The starting design is a helical minibinder of 77 residues that lays its first helix across the target, redox-active disulfide protein 2 from an unclassified Roseburia. All structures and outcomes described here are computed predictions, not laboratory measurements.

Target sequence: MKKELLNVKVVGRGCDKYFELLGIVQKAFHNKKQMVTIEEVNNEKEISRLGIRQMPALLVDGRMVVQGTTFETGMVMNALKEM

Starting design: SEEEEEEEEELLKRQQKNLAKTIIMLAFRRAKKNASVKEIKKEVKKEFREVFGKDGDEVFKKYEGLFEEIAKAMAAA

The two are predicted to dock like this:
């Protein structure tokens, strides 16, 4: 039986920090029993709709977990564990 | 159920492909000045081993075509 599906959004305009954050998130859920949908949000209309002011950003089930460029792998991983 | 297992398997396949793509793209974006495609490929293979463990070389071979596509796209930009 599948576990509940977690919704994760990685938001940004495709800069190096965006891809760095995306990679951390993808690695965090790789081979995990937690089922997750990792959505890339790159469209300006969707970015505006979500109210994102600093990029890149990470949302988990609608909650802002990371925003801006000052994240590190350990910080992101710990934030995802607390979810 | 068989439908749930198929959905899970398809999700895991998509996740693997997306992770592979991200690793490759980041390697090209952060490559040292004048790094060759061959050097970048070696770095990608190393990361695949770290991420996918013992399956890393097999997974790289599976996505080698994607690597070449990204290499062409980065050269054209």

Near the start of helix 1, binder Glu8 and Leu11 rest against target Met35 in a loop, and binder Gln15 hydrogen-bonds to the backbone of target Val36. In the middle, binder Leu19 lies against target Gln26, Lys27 and His30, while binder Thr22 touches target Leu22 and hydrogen-bonds to target Gln26. Farther along, binder Met25, Leu26 and Arg29 gather around target Phe19, and binder Arg29 and Arg30 form salt bridges with target Asp16 and Glu20, respectively. From helix 2, binder Glu47 and Val51 meet target Lys27, and binder Phe52 meets target His30.

Each round makes swaps in the parent, the best binder design so far.

## Round 1: Gln16Arg, Lys45Leu

Once Gln16Arg and Lys45Leu are made, the predicted interaction with the target stays about as it is in the parent. Neither position 16 in helix 1 nor position 45 in helix 2 keeps a lasting contact with the target, before or after, which probably explains the tolerance. Binder Val51 gains a contact with target His30 to no clear benefit, and the parent is kept.

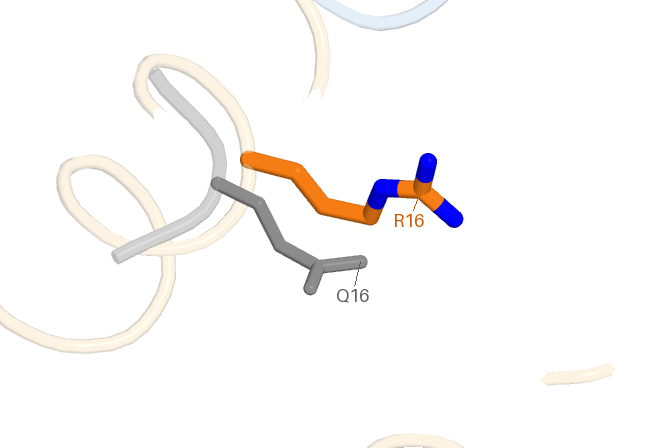
Gln16Arg, with no target residue near enough to draw; close-ups show the old side chain in gray, the new in orange and target residues in blue. Throughout, dashed lines are the polar contacts of just the one model drawn; the description keeps to bonds found in a majority of the models.

## Round 2: Glu7Arg, Glu8Tyr, Thr22Leu

With Glu7Arg, Glu8Tyr and Thr22Leu, the binder's predicted hold on the target loosens sharply. The variant cannot be placed reliably, so only the old contacts offer clues. Leucine lacks the hydroxyl with which binder Thr22 can hydrogen-bond to target Gln26, and it needs more room. That makes it a plausible culprit, though a bulky tyrosine beside target Met35 could also contribute. The swaps are dropped.

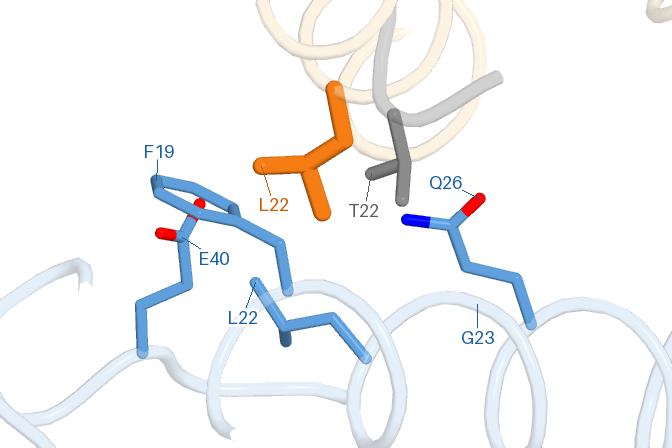
Thr22Leu among target Phe19, Leu22, Gly23, Gln26 and Glu40.

## Round 3: Glu7Ala, Gln15Met

The bottom line on Glu7Ala and Gln15Met is that predicted binding is essentially unaffected. Binder position 7 stays out of the interface. At position 15, methionine gives up the hydrogen bond to the backbone of target Val36 and instead nestles against target Phe29 and Val36. Nonpolar contact seems to compensate for the lost bond, and the parent stands.

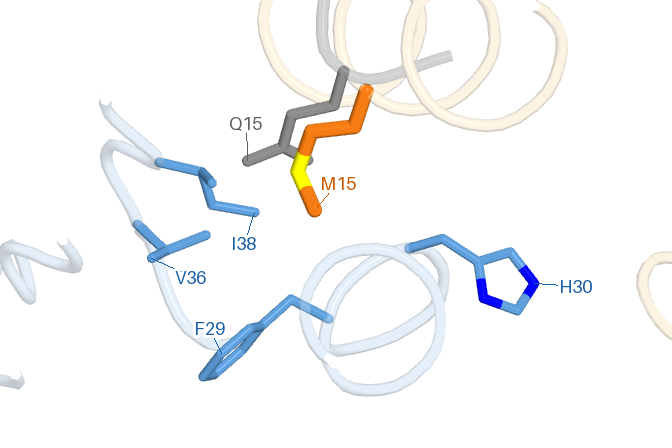
Gln15Met beside target Phe29, His30, Val36 and Ile38.

## Round 4: Leu19Tyr, Leu26His

The variant with Leu19Tyr and Leu26His is expected to bind far less avidly than the parent. No dependable bound arrangement emerges. Tyrosine may be too large for the leucine's place against target Gln26, Lys27 and His30, while histidine brings a polar ring to the position that meets target Phe19 and Glu20. Either could do the damage, and neither is kept.

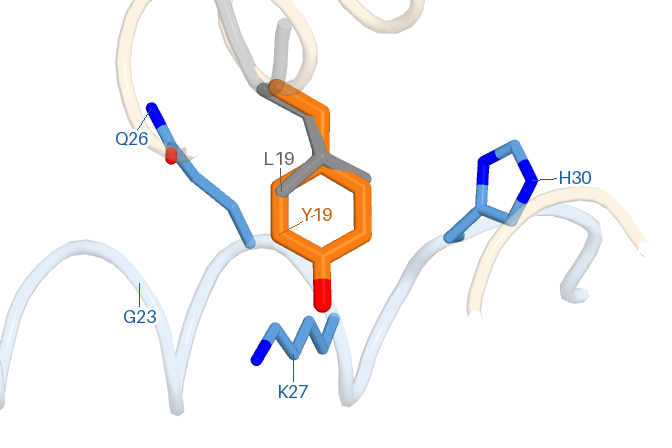
Leu19Tyr, overlaid on the parent's pose, with target Gly23, Gln26, Lys27 and His30.

## Round 5: Glu8Asn, Leu19Val

For Glu8Asn with Leu19Val, the computed effect on binding is strongly unfavorable. The binder's placement becomes uncertain, and the parent is retained. Valine is nonpolar like leucine, but it is shorter and less suited to a helix, so it may fail to reach target Gln26, Lys27 and His30. A contribution from asparagine, at the position beside target Met35, cannot be excluded.

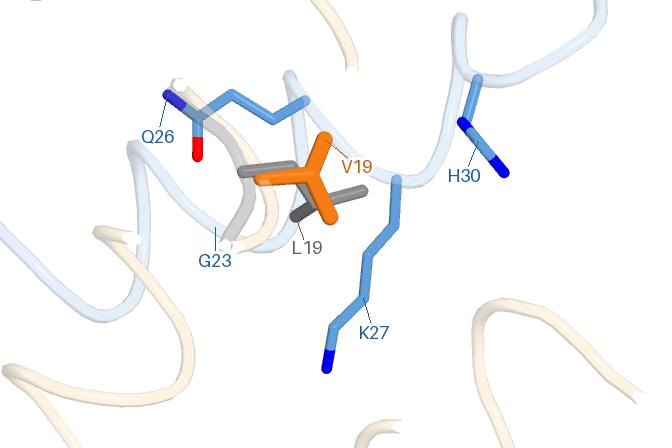
Leu19Val, superimposed on the parent's pose, facing target Gly23, Gln26, Lys27 and His30.

## Round 6: Glu4Asp, Glu8Gln

Relative to the parent, Glu4Asp and Glu8Gln make the modelled interaction neither clearly stronger nor weaker. Binder position 4 loses a glancing contact with target Lys2, and position 8 goes from resting on target Met35 to grazing target Lys32, Lys33 and Met35. Binder Arg29 also loses some packing against target Asp16. These contacts appear to count for little, and the parent stays.

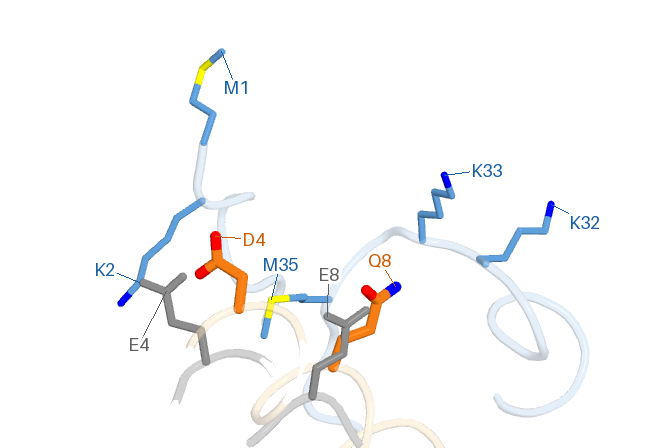
Glu8Gln and Glu4Asp near target Met1, Lys2, Lys32, Lys33 and Met35.

## Round 7: Glu4Asp, Gln15Leu

Once Glu4Asp and Gln15Leu are made, the predicted interaction is severely undermined. No trustworthy complex results, and both swaps are discarded. Because Glu4Asp is tolerated in round 6, suspicion falls on Gln15Leu. Losing the hydrogen bond to target Val36 is unlikely to be the whole reason, since methionine loses it too. Branched leucine may fit poorly where the longer, flexible glutamine and methionine can adapt.

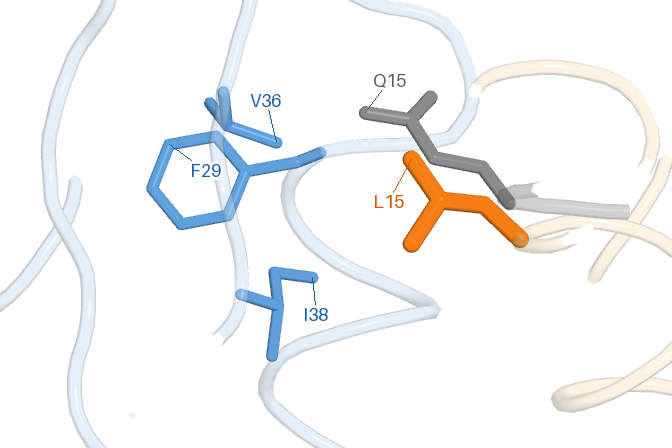
Gln15Leu next to target Phe29, Val36 and Ile38.

## Round 8: Leu19Val, Met25Phe, Phe52Lys

With Leu19Val, Met25Phe and Phe52Lys, the modelled hold on the target loosens greatly. The variant has no well-defined position on the target and is set aside. In the parent, binder Leu19 and Phe52 both lean on target His30, so shortening one and charging the other may strip away its nonpolar cover. The new ring at position 25 might also crowd target Phe19.

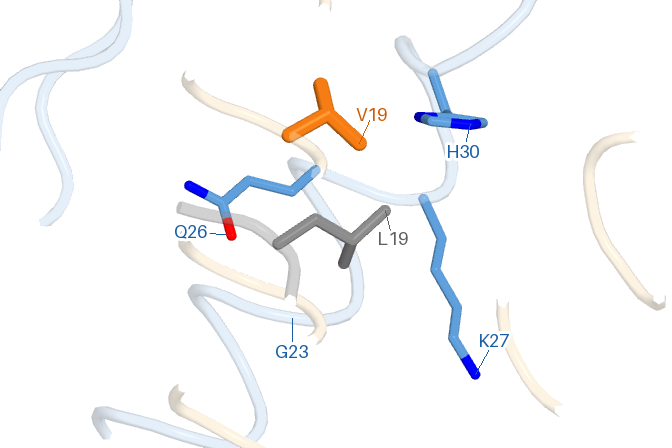
Leu19Val with target Gly23, Gln26, Lys27 and His30.

## Round 9: Leu19Pro, Glu47Met

The net result of Leu19Pro and Glu47Met is much poorer predicted binding. The bound geometry is unresolved, but chemistry suggests two causes. Proline lacks a backbone amide hydrogen and tends to disrupt a helix, here at the center of the interface. Uncharged methionine cannot keep the salt bridge from binder Glu47 to target Lys27. The starting design remains the parent.

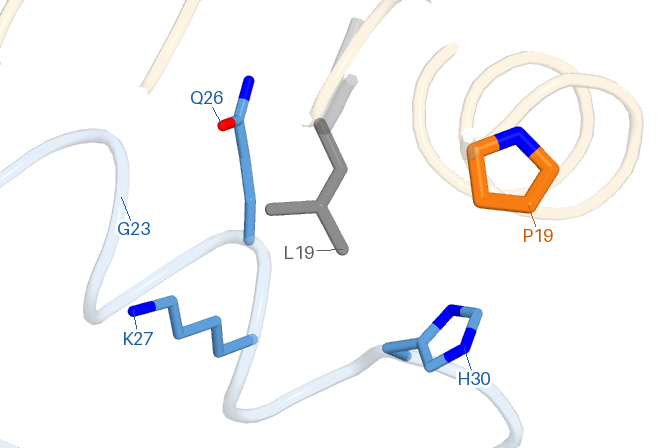
Leu19Pro, laid onto the parent's pose, with target Gly23, Gln26, Lys27 and His30.

## Round 10: Leu11Asn, Leu12Phe, Met25Ile

The variant carrying Leu11Asn, Leu12Phe and Met25Ile is predicted to bind more avidly than the parent. Binder Asn11 keeps the contact with target Met35, and binder Phe12 brushes target Asn31, where leucine has no persistent partner. Binder Ile25 takes over methionine's place against target Phe19, offering the ring a stiffer nonpolar surface. This round cannot apportion the credit, and all three swaps pass into the new parent.

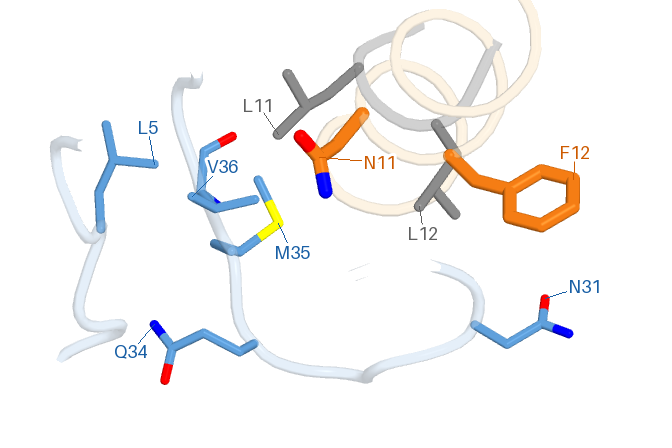
Leu11Asn and Leu12Phe with target Leu5, Asn31, Gln34, Met35 and Val36.

## Round 11: Glu8Arg, Glu64Arg

For Glu8Arg with Glu64Arg, the computed effect on binding is favorable. Binder Arg8 lies against target Met35 just as glutamate does, and position 64 in helix 3 stays out of contact, so the contacts do not explain the gain. One possibility is that the arginines usefully offset the binder's many glutamates. Both are carried forward.

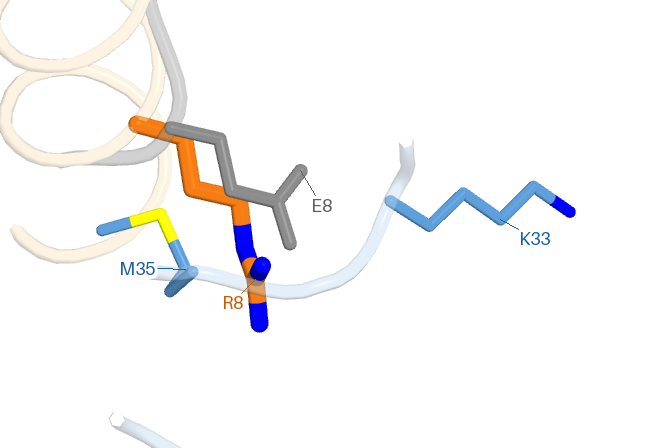
Glu8Arg beside target Lys33 and Met35.

## Round 12: Glu5Asp, Ile25Met

Relative to the parent, Glu5Asp and Ile25Met make the predicted interaction weaker. Binder position 5 has no stable target partner in either form, and both residues at position 25 touch target Phe19. Together with round 10, this suggests that compact isoleucine suits the ring better than flexible methionine, although aspartate could also weaken helix 1. The parent keeps Glu5 and Ile25.

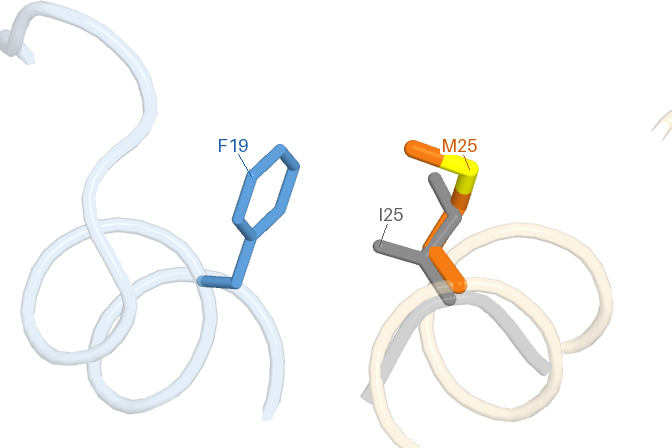
Ile25Met against target Phe19.

## Round 13: Asn18Gly, Arg29Phe

Once Asn18Gly and Arg29Phe are made, the modelled interaction is strengthened. Binder position 18 keeps a backbone hydrogen bond with target Gln26. At position 29, phenylalanine gives up the salt bridge to target Asp16 and the hydrogen bond to the backbone of target Gly14, and lies against target Cys15, Asp16 and Phe19. Binder Thr22 shifts its packing from target Leu22 to target Phe19. The gain could come from the new ring or from removing the asparagine side chain, and both swaps enter the parent.

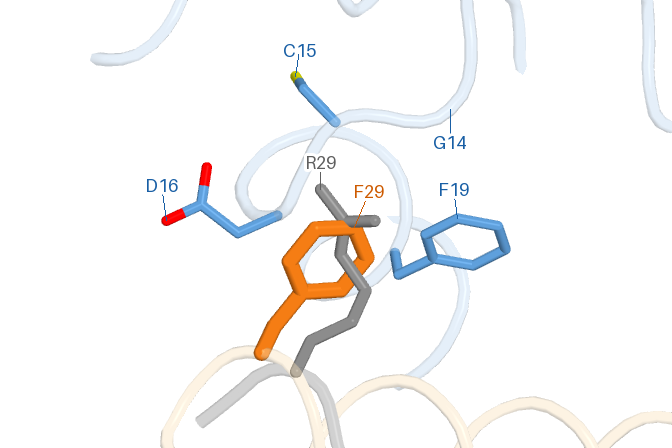
Arg29Phe with target Gly14, Cys15, Asp16 and Phe19.

## Round 14: Arg8Glu, Phe29Arg

With Arg8Glu and Phe29Arg, the binder's predicted hold loosens. Binder Glu8 leaves target Met35 for a salt bridge with target Lys3, binder Arg29 recovers its polar links to target Gly14 and Asp16, and binder Thr22 loses touch with target Phe19. Added salt bridges therefore do not guarantee improvement, perhaps because exposed charges are already well satisfied by water. Either reversal could be responsible, and the parent is unchanged.

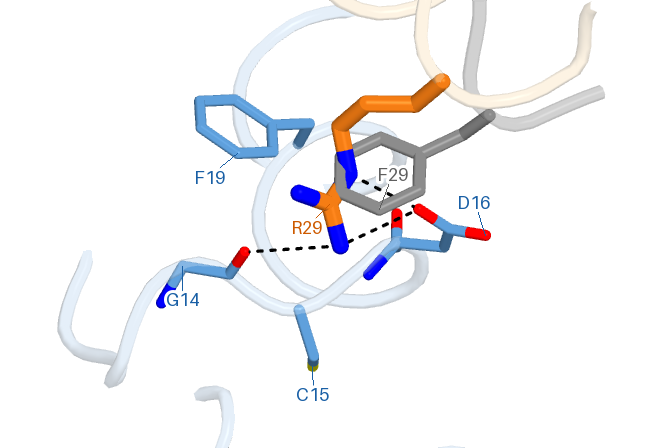
Phe29Arg beside target Gly14, Cys15, Asp16 and Phe19.

## Round 15: Phe29Arg, Met74Ala

The bottom line on Phe29Arg and Met74Ala is improved predicted binding. Binder Arg29 again bonds to target Gly14 and Asp16 while touching target Phe19. Position 74 in helix 3 has no regular target contact before or after, yet binder Phe12 now settles against target Lys33, Gln34 and Met35. Binder Thr22 and Leu26 lose contact with target Phe19 and Glu20, respectively.

The smaller alanine may let the binder sit a little differently. Since Phe29Arg accompanies both a loss and a gain, the contrast with round 14 points to Arg8, Ala74 or both. This variant becomes the parent.

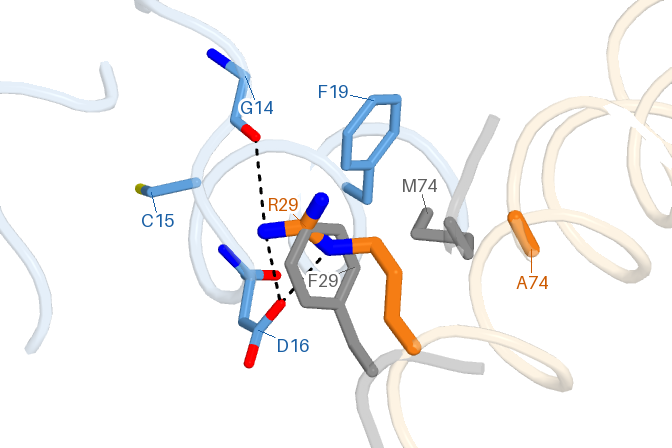
Phe29Arg and Met74Ala, with target Gly14, Cys15, Asp16 and Phe19.

## Round 16: Phe12Asn, Leu19Asn

The variant with Phe12Asn and Leu19Asn is expected to bind far less avidly than the parent. It finds no convincing seat on the target and is rejected. Small, polar asparagines probably cannot replace the nonpolar surfaces that binder Phe12 offers the loop around target Met35 and that binder Leu19 offers target Gln26, Lys27 and His30.

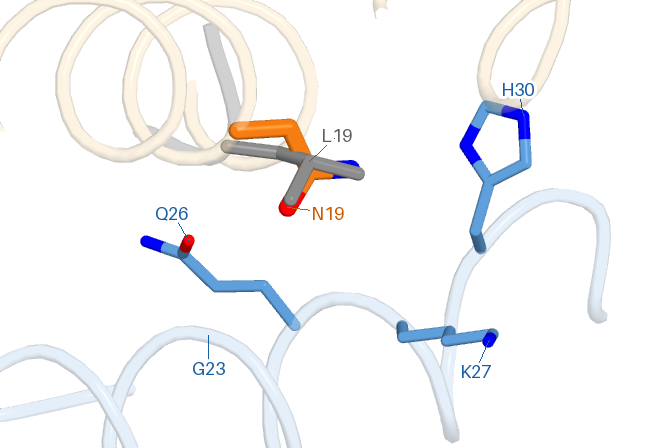
Leu19Asn facing target Gly23, Gln26, Lys27 and His30.

## What the target wants

The best design comes from round 15 and is predicted to bind far better than the start. It carries Glu8Arg, Leu11Asn, Leu12Phe, Asn18Gly, Met25Ile, Glu64Arg and Met74Ala.

Final design: SEEEEEEREENFKRQQKGLAKTIIILAFRRAKKNASVKEIKKEVKKEFREVFGKDGDEVFKKYRGLFEEIAKAAAAA

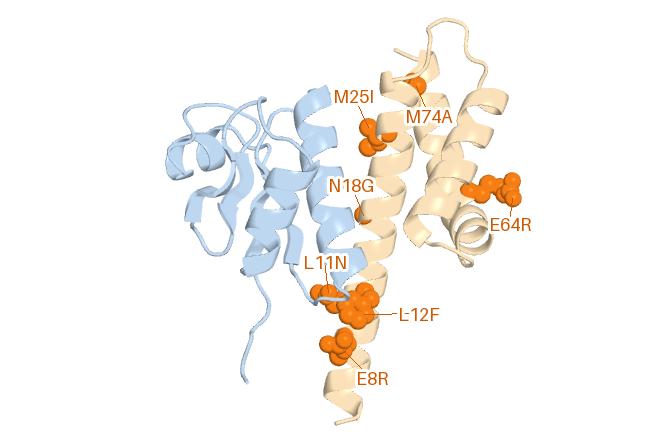
The final complex, with the target in pale blue, the binder in pale orange and side chains that differ from the start as orange spheres.

At the center of the interface, the predictions favor keeping binder Leu19 against target Gln26, Lys27 and His30, with small, polar binder Thr22 bonding to target Gln26. Every variant that replaces either fares far worse, although each also carries other swaps. Helix 2 supports this region with acidic Glu47 opposite target Lys27 and aromatic Phe52 against target His30.

Around target Phe19, the favored binder residues are aliphatic Ile25 and Leu26. Binder Arg29 and Arg30 complement target Asp16 and Glu20, though phenylalanine also serves at position 29. Along the loop from target Lys33 to Val36, the favored combination is binder Arg8 and Phe12 for packing, with binder Asn11 and Gln15 hydrogen-bonding to the backbone of target Val36 and Gln34, respectively.

The predictions argue against bulkier, shorter, polar or helix-breaking replacements for binder Leu19, and against leucine at binder positions 15 and 22. They favor preserving that center while adjusting the residues around it.